Mutating a minibinder against citrate lyase holo-[acyl-carrier protein] synthase

The target is citrate lyase holo-[acyl-carrier protein] synthase from Periweissella beninensis.

Target sequence: MIDIFSQGEPQNVITVLANKDWRNQQQQFLLRQNQHATLLSLKLNIPGSIKNNDYLSNLFVQGYQQISKQLKLANCIVIDKVLQVKRATGPEAILVIDTTGEQLKKISIQFEDESKLGRIFDVDVITQNNTQLSRTQLGYSPRSCYVCGANAKVCARSQCHSMQLIKNFLNKIYRDEISQNEIKNNC

Starting binder sequence: MKLSSVAEAIYKELEKNYEIIDFDVNDFYDDDDDYIEIILLVKKNGKEVQARFEINDEFEFTKVKE

Predicted complex (target, then binder):
Amino acid sequence: MIDIFSQGEPQNVITVLANKDWRNQQQQFLLRQNQHATLLSLKLNIPGSIKNNDYLSNLFVQGYQQISKQLKLANCIVIDKVLQVKRATGPEAILVIDTTGEQLKKISIQFEDESKLGRIFDVDVITQNNTQLSRTQLGYSPRSCYVCGANAKVCARSQCHSMQLIKNFLNKIYRDEISQNEIKNNC
Amino acid sequence: MKLSSVAEAIYKELEKNYEIIDFDVNDFYDDDDDYIEIILLVKKNGKEVQARFEINDEFEFTKVKE
């Protein structure tokens, strides 16, 4: 039985928030360099001190490939990217895309809501005003908890799920979406 | 002000009295109530306890009890 959190360099709140400081600065820089673009920022939504290892990098790459295909099908041109797959604070990407924030948010919501892998991602759309577009500002339903389906903010504030329960759920996602494909490719 | 500096100050105070076992950091930016959630799993007198904190866009830190 695979535990995708069994390996990796433990992080803490300081290193995770330092990486968030870096991400904000990187996003600002990319918007200044690309005055007509919108950003798509991708990372995993996972608990605990292990934020990356080979399992988590593989989950990220698989989801990244899925949303990249959706972008191509929508004729969204990726002008530039920052891709950090192996960083200990978590795999992530920032894509610079020549399209509207509204179009990107539609794609991001579709990925987050309809893909089994997409459910465990945070896909943020950052516009030229350095503001993150919200679902409700565009008339979409708020984000659902990927464990129980309730409103994600309400679920979190009520502390409905232990960290271990969430990790167990994520181990099941890995088995169903990644390990089953590896087993099928025995030949 | 950097988020990492705020976290450093919090850790220094908490580590005086608690063993921090694990943590979670979550962003909630999908509506008008934006905040960063910090969950700490700490050991207190041999028992594991969760503590939950919110940091809003004005860098105000709020300890939310169970």

All structures and binding effects here are model predictions, and experiments might show something different.

1. Predicted affinity following F23→Y turns out much higher. In the binder's first strand, F23 touches target Q11, N12, V13, V16, G48, S49 and K51, and pairs its backbone with G48. Y23 touches only N12 and V13 and pairs with S49 instead, while binder D24 gains a hydrogen bond to the target's G48 backbone. The added hydroxyl has no evident partner, so the benefit may come from reseating the strand along this loop. The mutant becomes the baseline.

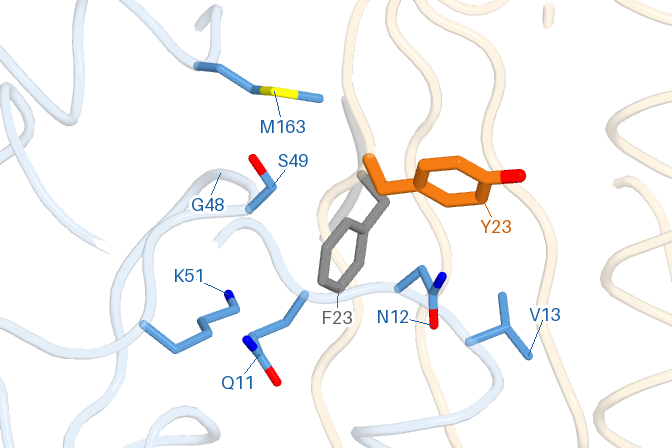
F23→Y beside target N12, V13, G48 and S49, with the old side chain gray, the new one orange and target residues blue. Only one of the repeated predictions is pictured each time, with dashes for its possible hydrogen bonds; only those that persist from model to model count as bonds in the text.

2. Next is A7→L/I39→V. It is predicted to hurt binding badly. Position 7, in the binder's helix, still meets target L17, and position 39, in the second strand, still meets target M163. However, binder L3 loses target L17 and K20, and binder S4 loses its backbone hydrogen bond to target D21. The bulkier leucine may push the helix's start away, though the two mutations cannot be separated. The baseline stays.

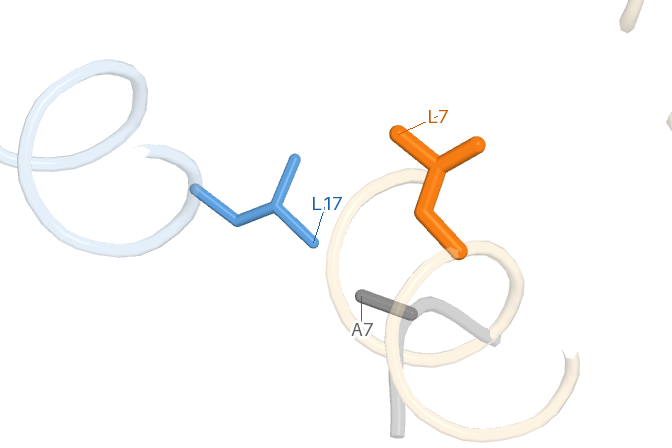
A7→L near target L17, with the old binder laid onto the new pose.

3. Taken on its own, D31→I appears to strongly disfavor binding in the model. Binder D31 sits in a loop and hydrogen-bonds to target T136. Isoleucine rests against T136 and Q137 but has no polar group to keep that bond. Nearby, binder N26 loses its bond to target K51, and binder D27 its links to target R23 and K43. Losing one polar anchor seems to unsettle its neighbors, and the mutant is dropped.

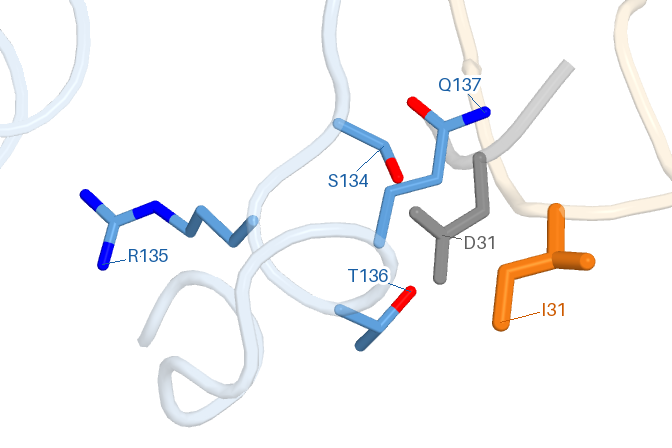
D31→I beside target S134, T136 and Q137.

4. If K2→G/I10→Y is made, the binder is expected to bind far worse. Binder K2, just before the helix, touches target D21, and I10, within it, touches target V13. Neither replacement holds a steady contact, and binder L3 and S4 loosen as in mutant 2. Glycine's flexibility or tyrosine's bulk could each disturb the helix. Neither mutation is kept.

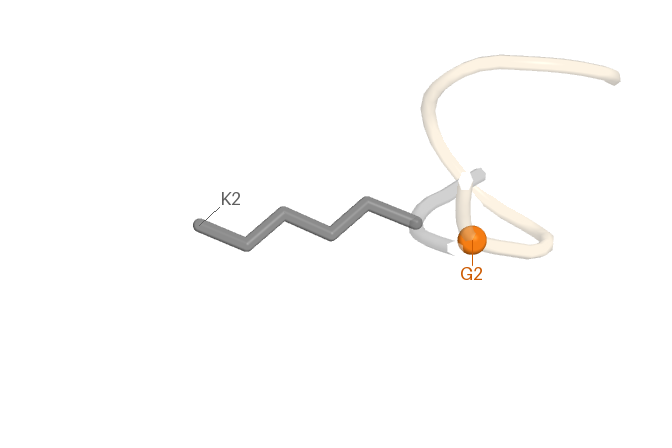
K2→G, with the old binder laid onto the new pose and no target residue close enough to draw.

5. Basically, Y29→W pushes predicted binding downward. Binder Y29, in the first strand, lies against target Q132 and hydrogen-bonds to its backbone. Tryptophan stays against Q132 but bonds to the side chain instead. A bond to a mobile side chain may be worth less than one to the backbone, though the contacts otherwise say little. Y29 stays.

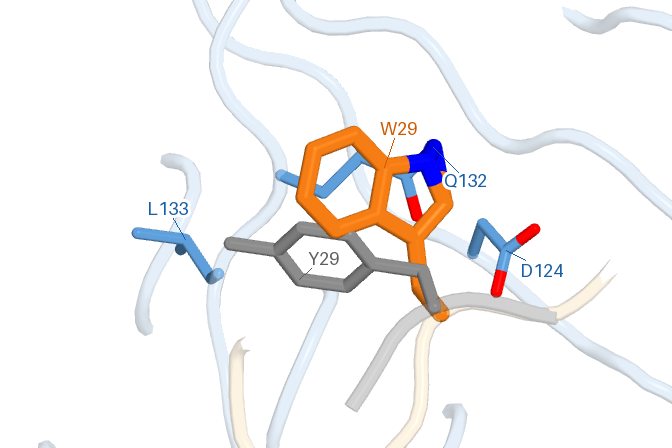
Y29→W near target D124, Q132 and L133.

6. With L3→R, the binder likely ranks far below the baseline in predicted binding. At the start of the binder's helix, L3 nestles against target L17 and K20, and its backbone bonds to D21. Arginine gives up these contacts and puts a positive charge near K20, while binder S4 loses its hydrogen bonds to D21. Charge repulsion and lost nonpolar contact plausibly explain the fall. L3 is retained.

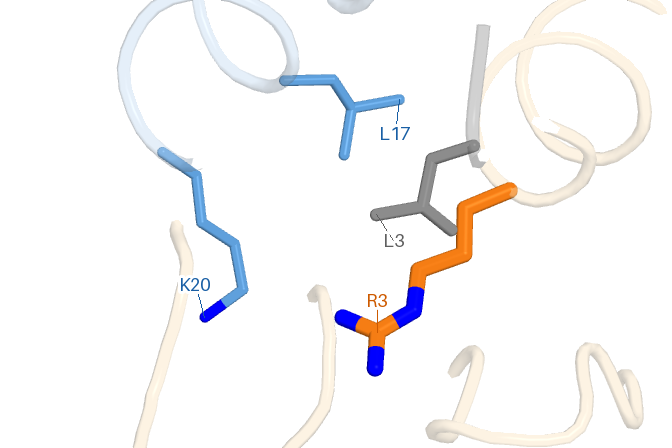
L3→R near target L17 and K20, with the old binder laid onto the new pose.

7. Computed affinity following L40→R/E54→A turns out much lower. In the baseline, L40 in the binder's second strand only grazes target M163, and E54 in the third forms a salt bridge with target R157. The mutant cannot be placed reliably on the target, so its contacts are unknown. Alanine cannot make that salt bridge, and arginine might disturb the binder's own packing, but either cause is conjecture. The baseline stands.

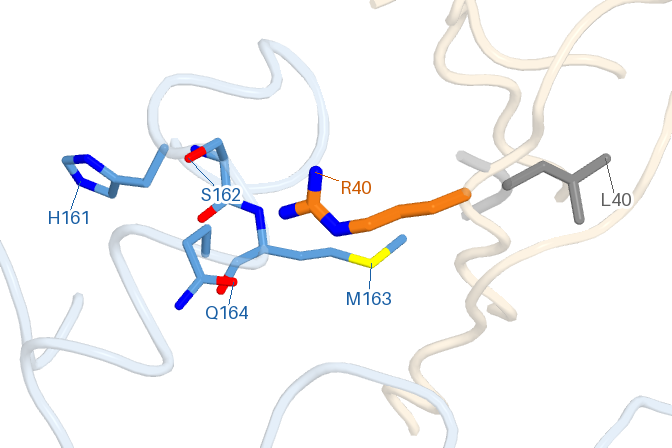
L40→R near target H161, S162, M163 and Q164, with the mutant laid onto the baseline's pose.

8. Consider D31→N/L40→M. It hurts modelled binding severely. Binder N31 trades aspartate's hydrogen bond with target T136 for one to the Q137 backbone. Binder M40 reaches target V13, while binder I10 loses V13 and binder A7 loses target L17. As in mutant 3, position 31 loses its charge and its T136 bond, which may matter, but M40 could also be responsible. Both are discarded.

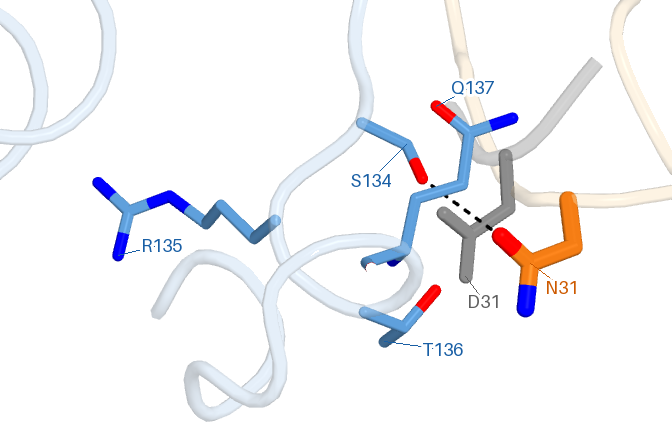
D31→N beside target S134, T136 and Q137.

9. Taken together, Y23→F/K65→R appears to disfavor binding in the prediction. Binder F23 recovers its broad contacts and its backbone pairing with target G48, and binder D24 loses its bond to G48. In the binder's fourth strand, K65 hydrogen-bonds to the target's S158 backbone, whereas R65 simply touches Q159. Undoing mutant 1 could account for the decline, leaving the effect of R65 unclear. The baseline is unchanged.

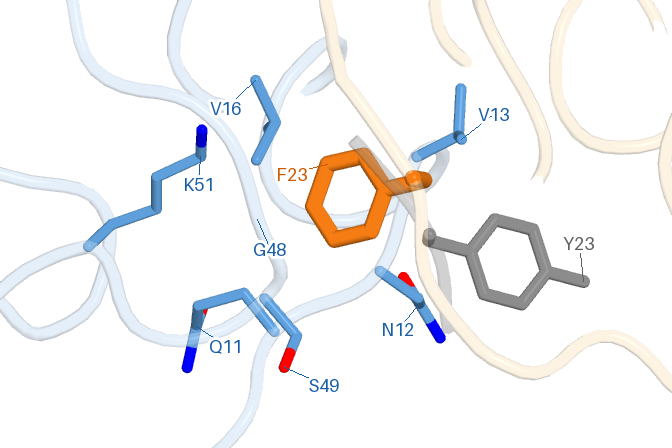
Y23→F among target N12, V13, V16, G48, S49 and K51.

10. If A7→Y is made, the model has the binder binding much worse. Binder A7 touches target L17, and tyrosine spreads across V13, I14 and L17. Yet binder I10 loses target V13, binder Y11 loses target N12, and binder Y23 loses its backbone pairing with target S49. Together with the leucine in mutant 2, this suggests too little room between the helices for a large side chain. A7 stays.

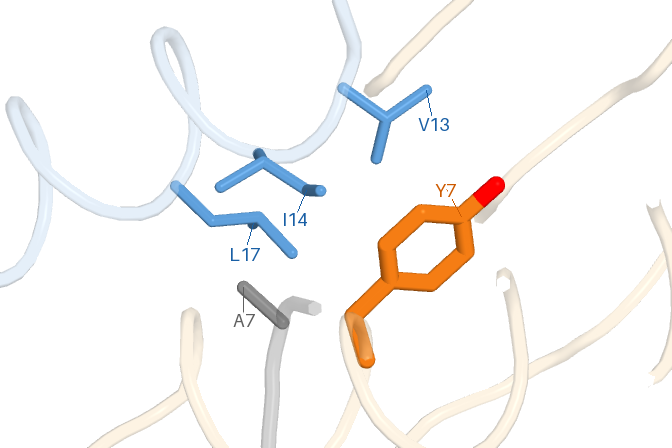
A7→Y against target V13, I14 and L17.

11. Overall, V25→I/R52→T pushes predicted binding sharply downward. In the binder's first strand, V25 meets target N12, V13 and V16, while I25 shifts to V13, V16 and L17. In the third strand, R52 bonds to the target's A156 backbone and touches R157 and Q159, but T52 only brushes Q159. The bonds from binder Y23 and D24 to the target's S49 and G48 backbone also vanish. Isoleucine may crowd the strand out of place, though it is not tested alone. Neither mutation is carried forward.

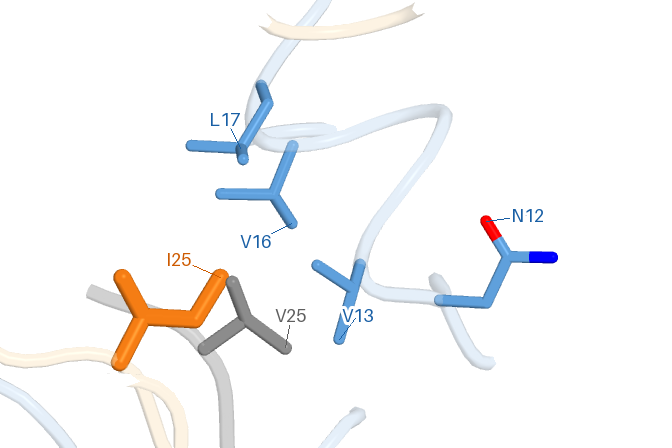
V25→I beside target N12, V13, V16 and L17.

12. With D24→S/R52→S, the binder likely ranks above the baseline in predicted affinity. Binder S24 gives up aspartate's salt bridge with target K51 but keeps the bond to the G48 backbone. Binder V25 gains a backbone bond to K51, and binder N26 bonds to the target's I46 backbone. Binder S52 touches only target Q159, losing the A156 bond but also removing a positive charge near target R157. Closer strand pairing or reduced repulsion may help, although mutant 11 removes the same charge and still declines. Both serines enter the baseline, with neither credited alone.

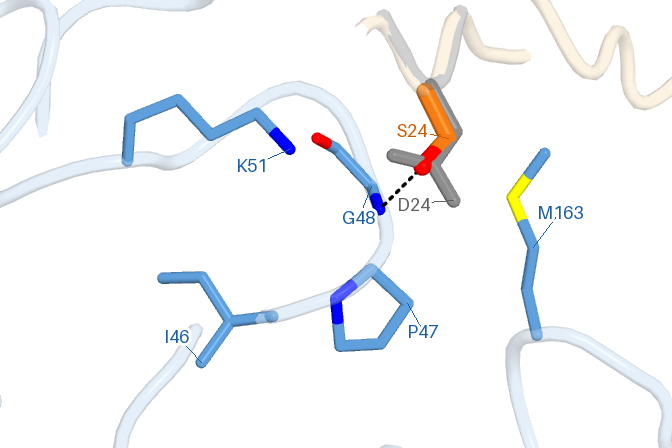
D24→S near target I46, P47, G48, K51 and M163.

13. Predicted affinity following Y23→F/Y35→F turns out lower. Binder F23 again switches its backbone pairing from target S49 to G48. Binder S24 loses its side contacts with target G48 and M163, and binder V25 loses its bond to target K51. In the binder's second strand, F35 keeps tyrosine's contact with target K153 and adds R157. The shifted first strand is the likelier cause, and the mutant is set aside.

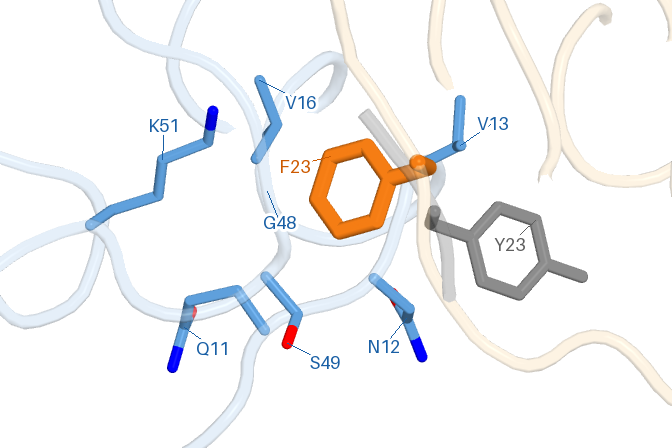
Y23→F among target N12, V13, G48, S49 and K51.

14. Now take Y23→F alone. It hurts predicted binding. Binder F23 touches more of the target, adding Q11, V16, S49 and K51, but once more pairs with G48. Binder S24 no longer rests against target G48 and M163, and binder V25 loses target V13. This isolates the preference for tyrosine and suggests that the strand's placement matters more than the breadth of the ring's contacts. Y23 stays.

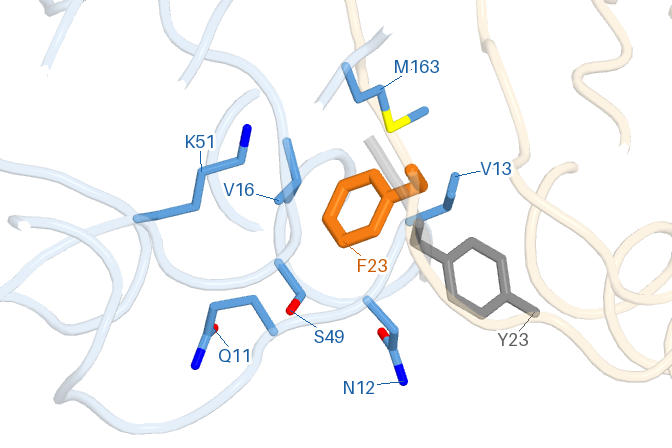
Y23→F among target Q11, N12, V13, V16, S49 and K51.

15. As a pair, Y23→F/Y29→H appears to disfavor computed binding. Binder F23 repeats the shift from target S49 to G48, with the same losses at binder S24 and V25. Binder H29 preserves tyrosine's bond to the target's Q132 backbone and its contacts with Q132 and S134. Since F23 alone gives a similar decline, histidine may be tolerated, but it shows no benefit. The baseline holds.

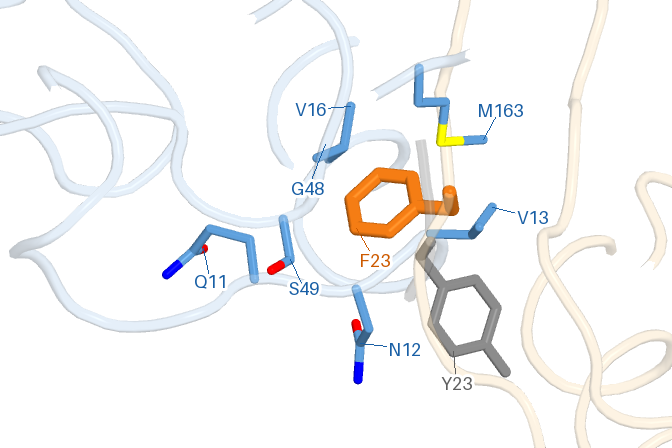
Y23→F among target N12, V13, V16, G48 and S49.

16. If Y11→R is made, the binder is predicted to bind about equally well. In the binder's helix, Y11 lies against target N12 and I14, while R11 lies against V13 and I14. Arginine's long aliphatic stem can probably stand in for the ring here. With no clear gain, Y11 is retained.

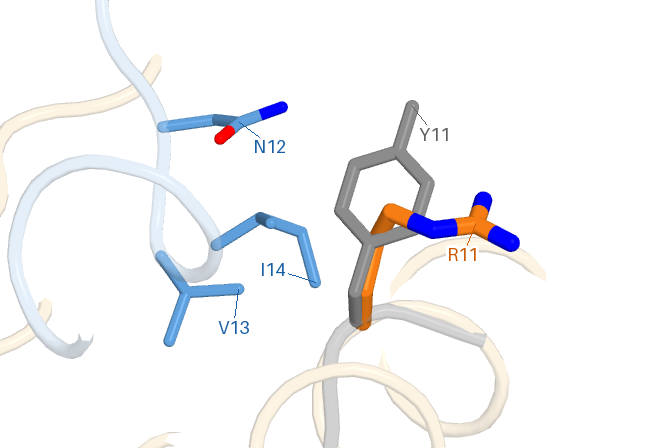
Y11→R beside target N12, V13 and I14.

The best design overall is mutant 12, which carries F23→Y/D24→S/R52→S and is predicted to bind far better than the starting binder.

Final binder sequence: MKLSSVAEAIYKELEKNYEIIDYSVNDFYDDDDDYIEIILLVKKNGKEVQASFEINDEFEFTKVKE

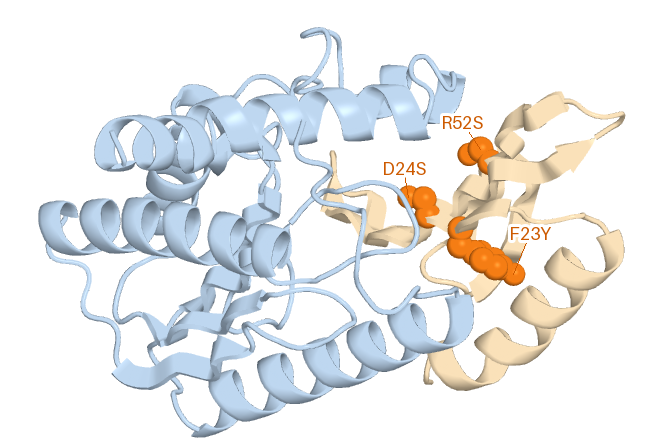
The whole final complex, with the target pale blue, the binder pale orange and the side chains that differ from the start as orange spheres.

The predictions favor a binder whose first strand hydrogen-bonds along the target loop from I46 to K51. Tyrosine at binder position 23 has the clearest support, with its backbone paired to target S49. Serines at binder 24 and 52 are favored as a pair, and valine at 25 accompanies the preferred strand placement.

Against the target helix bearing V13, L17, K20 and D21, the predictions favor a close, largely nonpolar fit: leucine at binder 3, a small residue at 7, and the existing S4 and I10. Binder position 11 accepts tyrosine or arginine. Elsewhere they favor aspartate at binder 31, bonded to target T136, and tyrosine over tryptophan at 29, bonded to the target's Q132 backbone. Acidic binder residues also meet the target's positive charges, with D22 at K167, D27 at K20 and R23, D33 at K153 and R157, D34 at K20, and E54 at R157, although none of these is tested alone.

The predictions argue against bulk at binder 7, positive charge at 3, a hydrophobic replacement at 31 and phenylalanine at 23. Broader contact by one side chain repeatedly accompanies weaker predicted binding when neighboring residues lose their hold.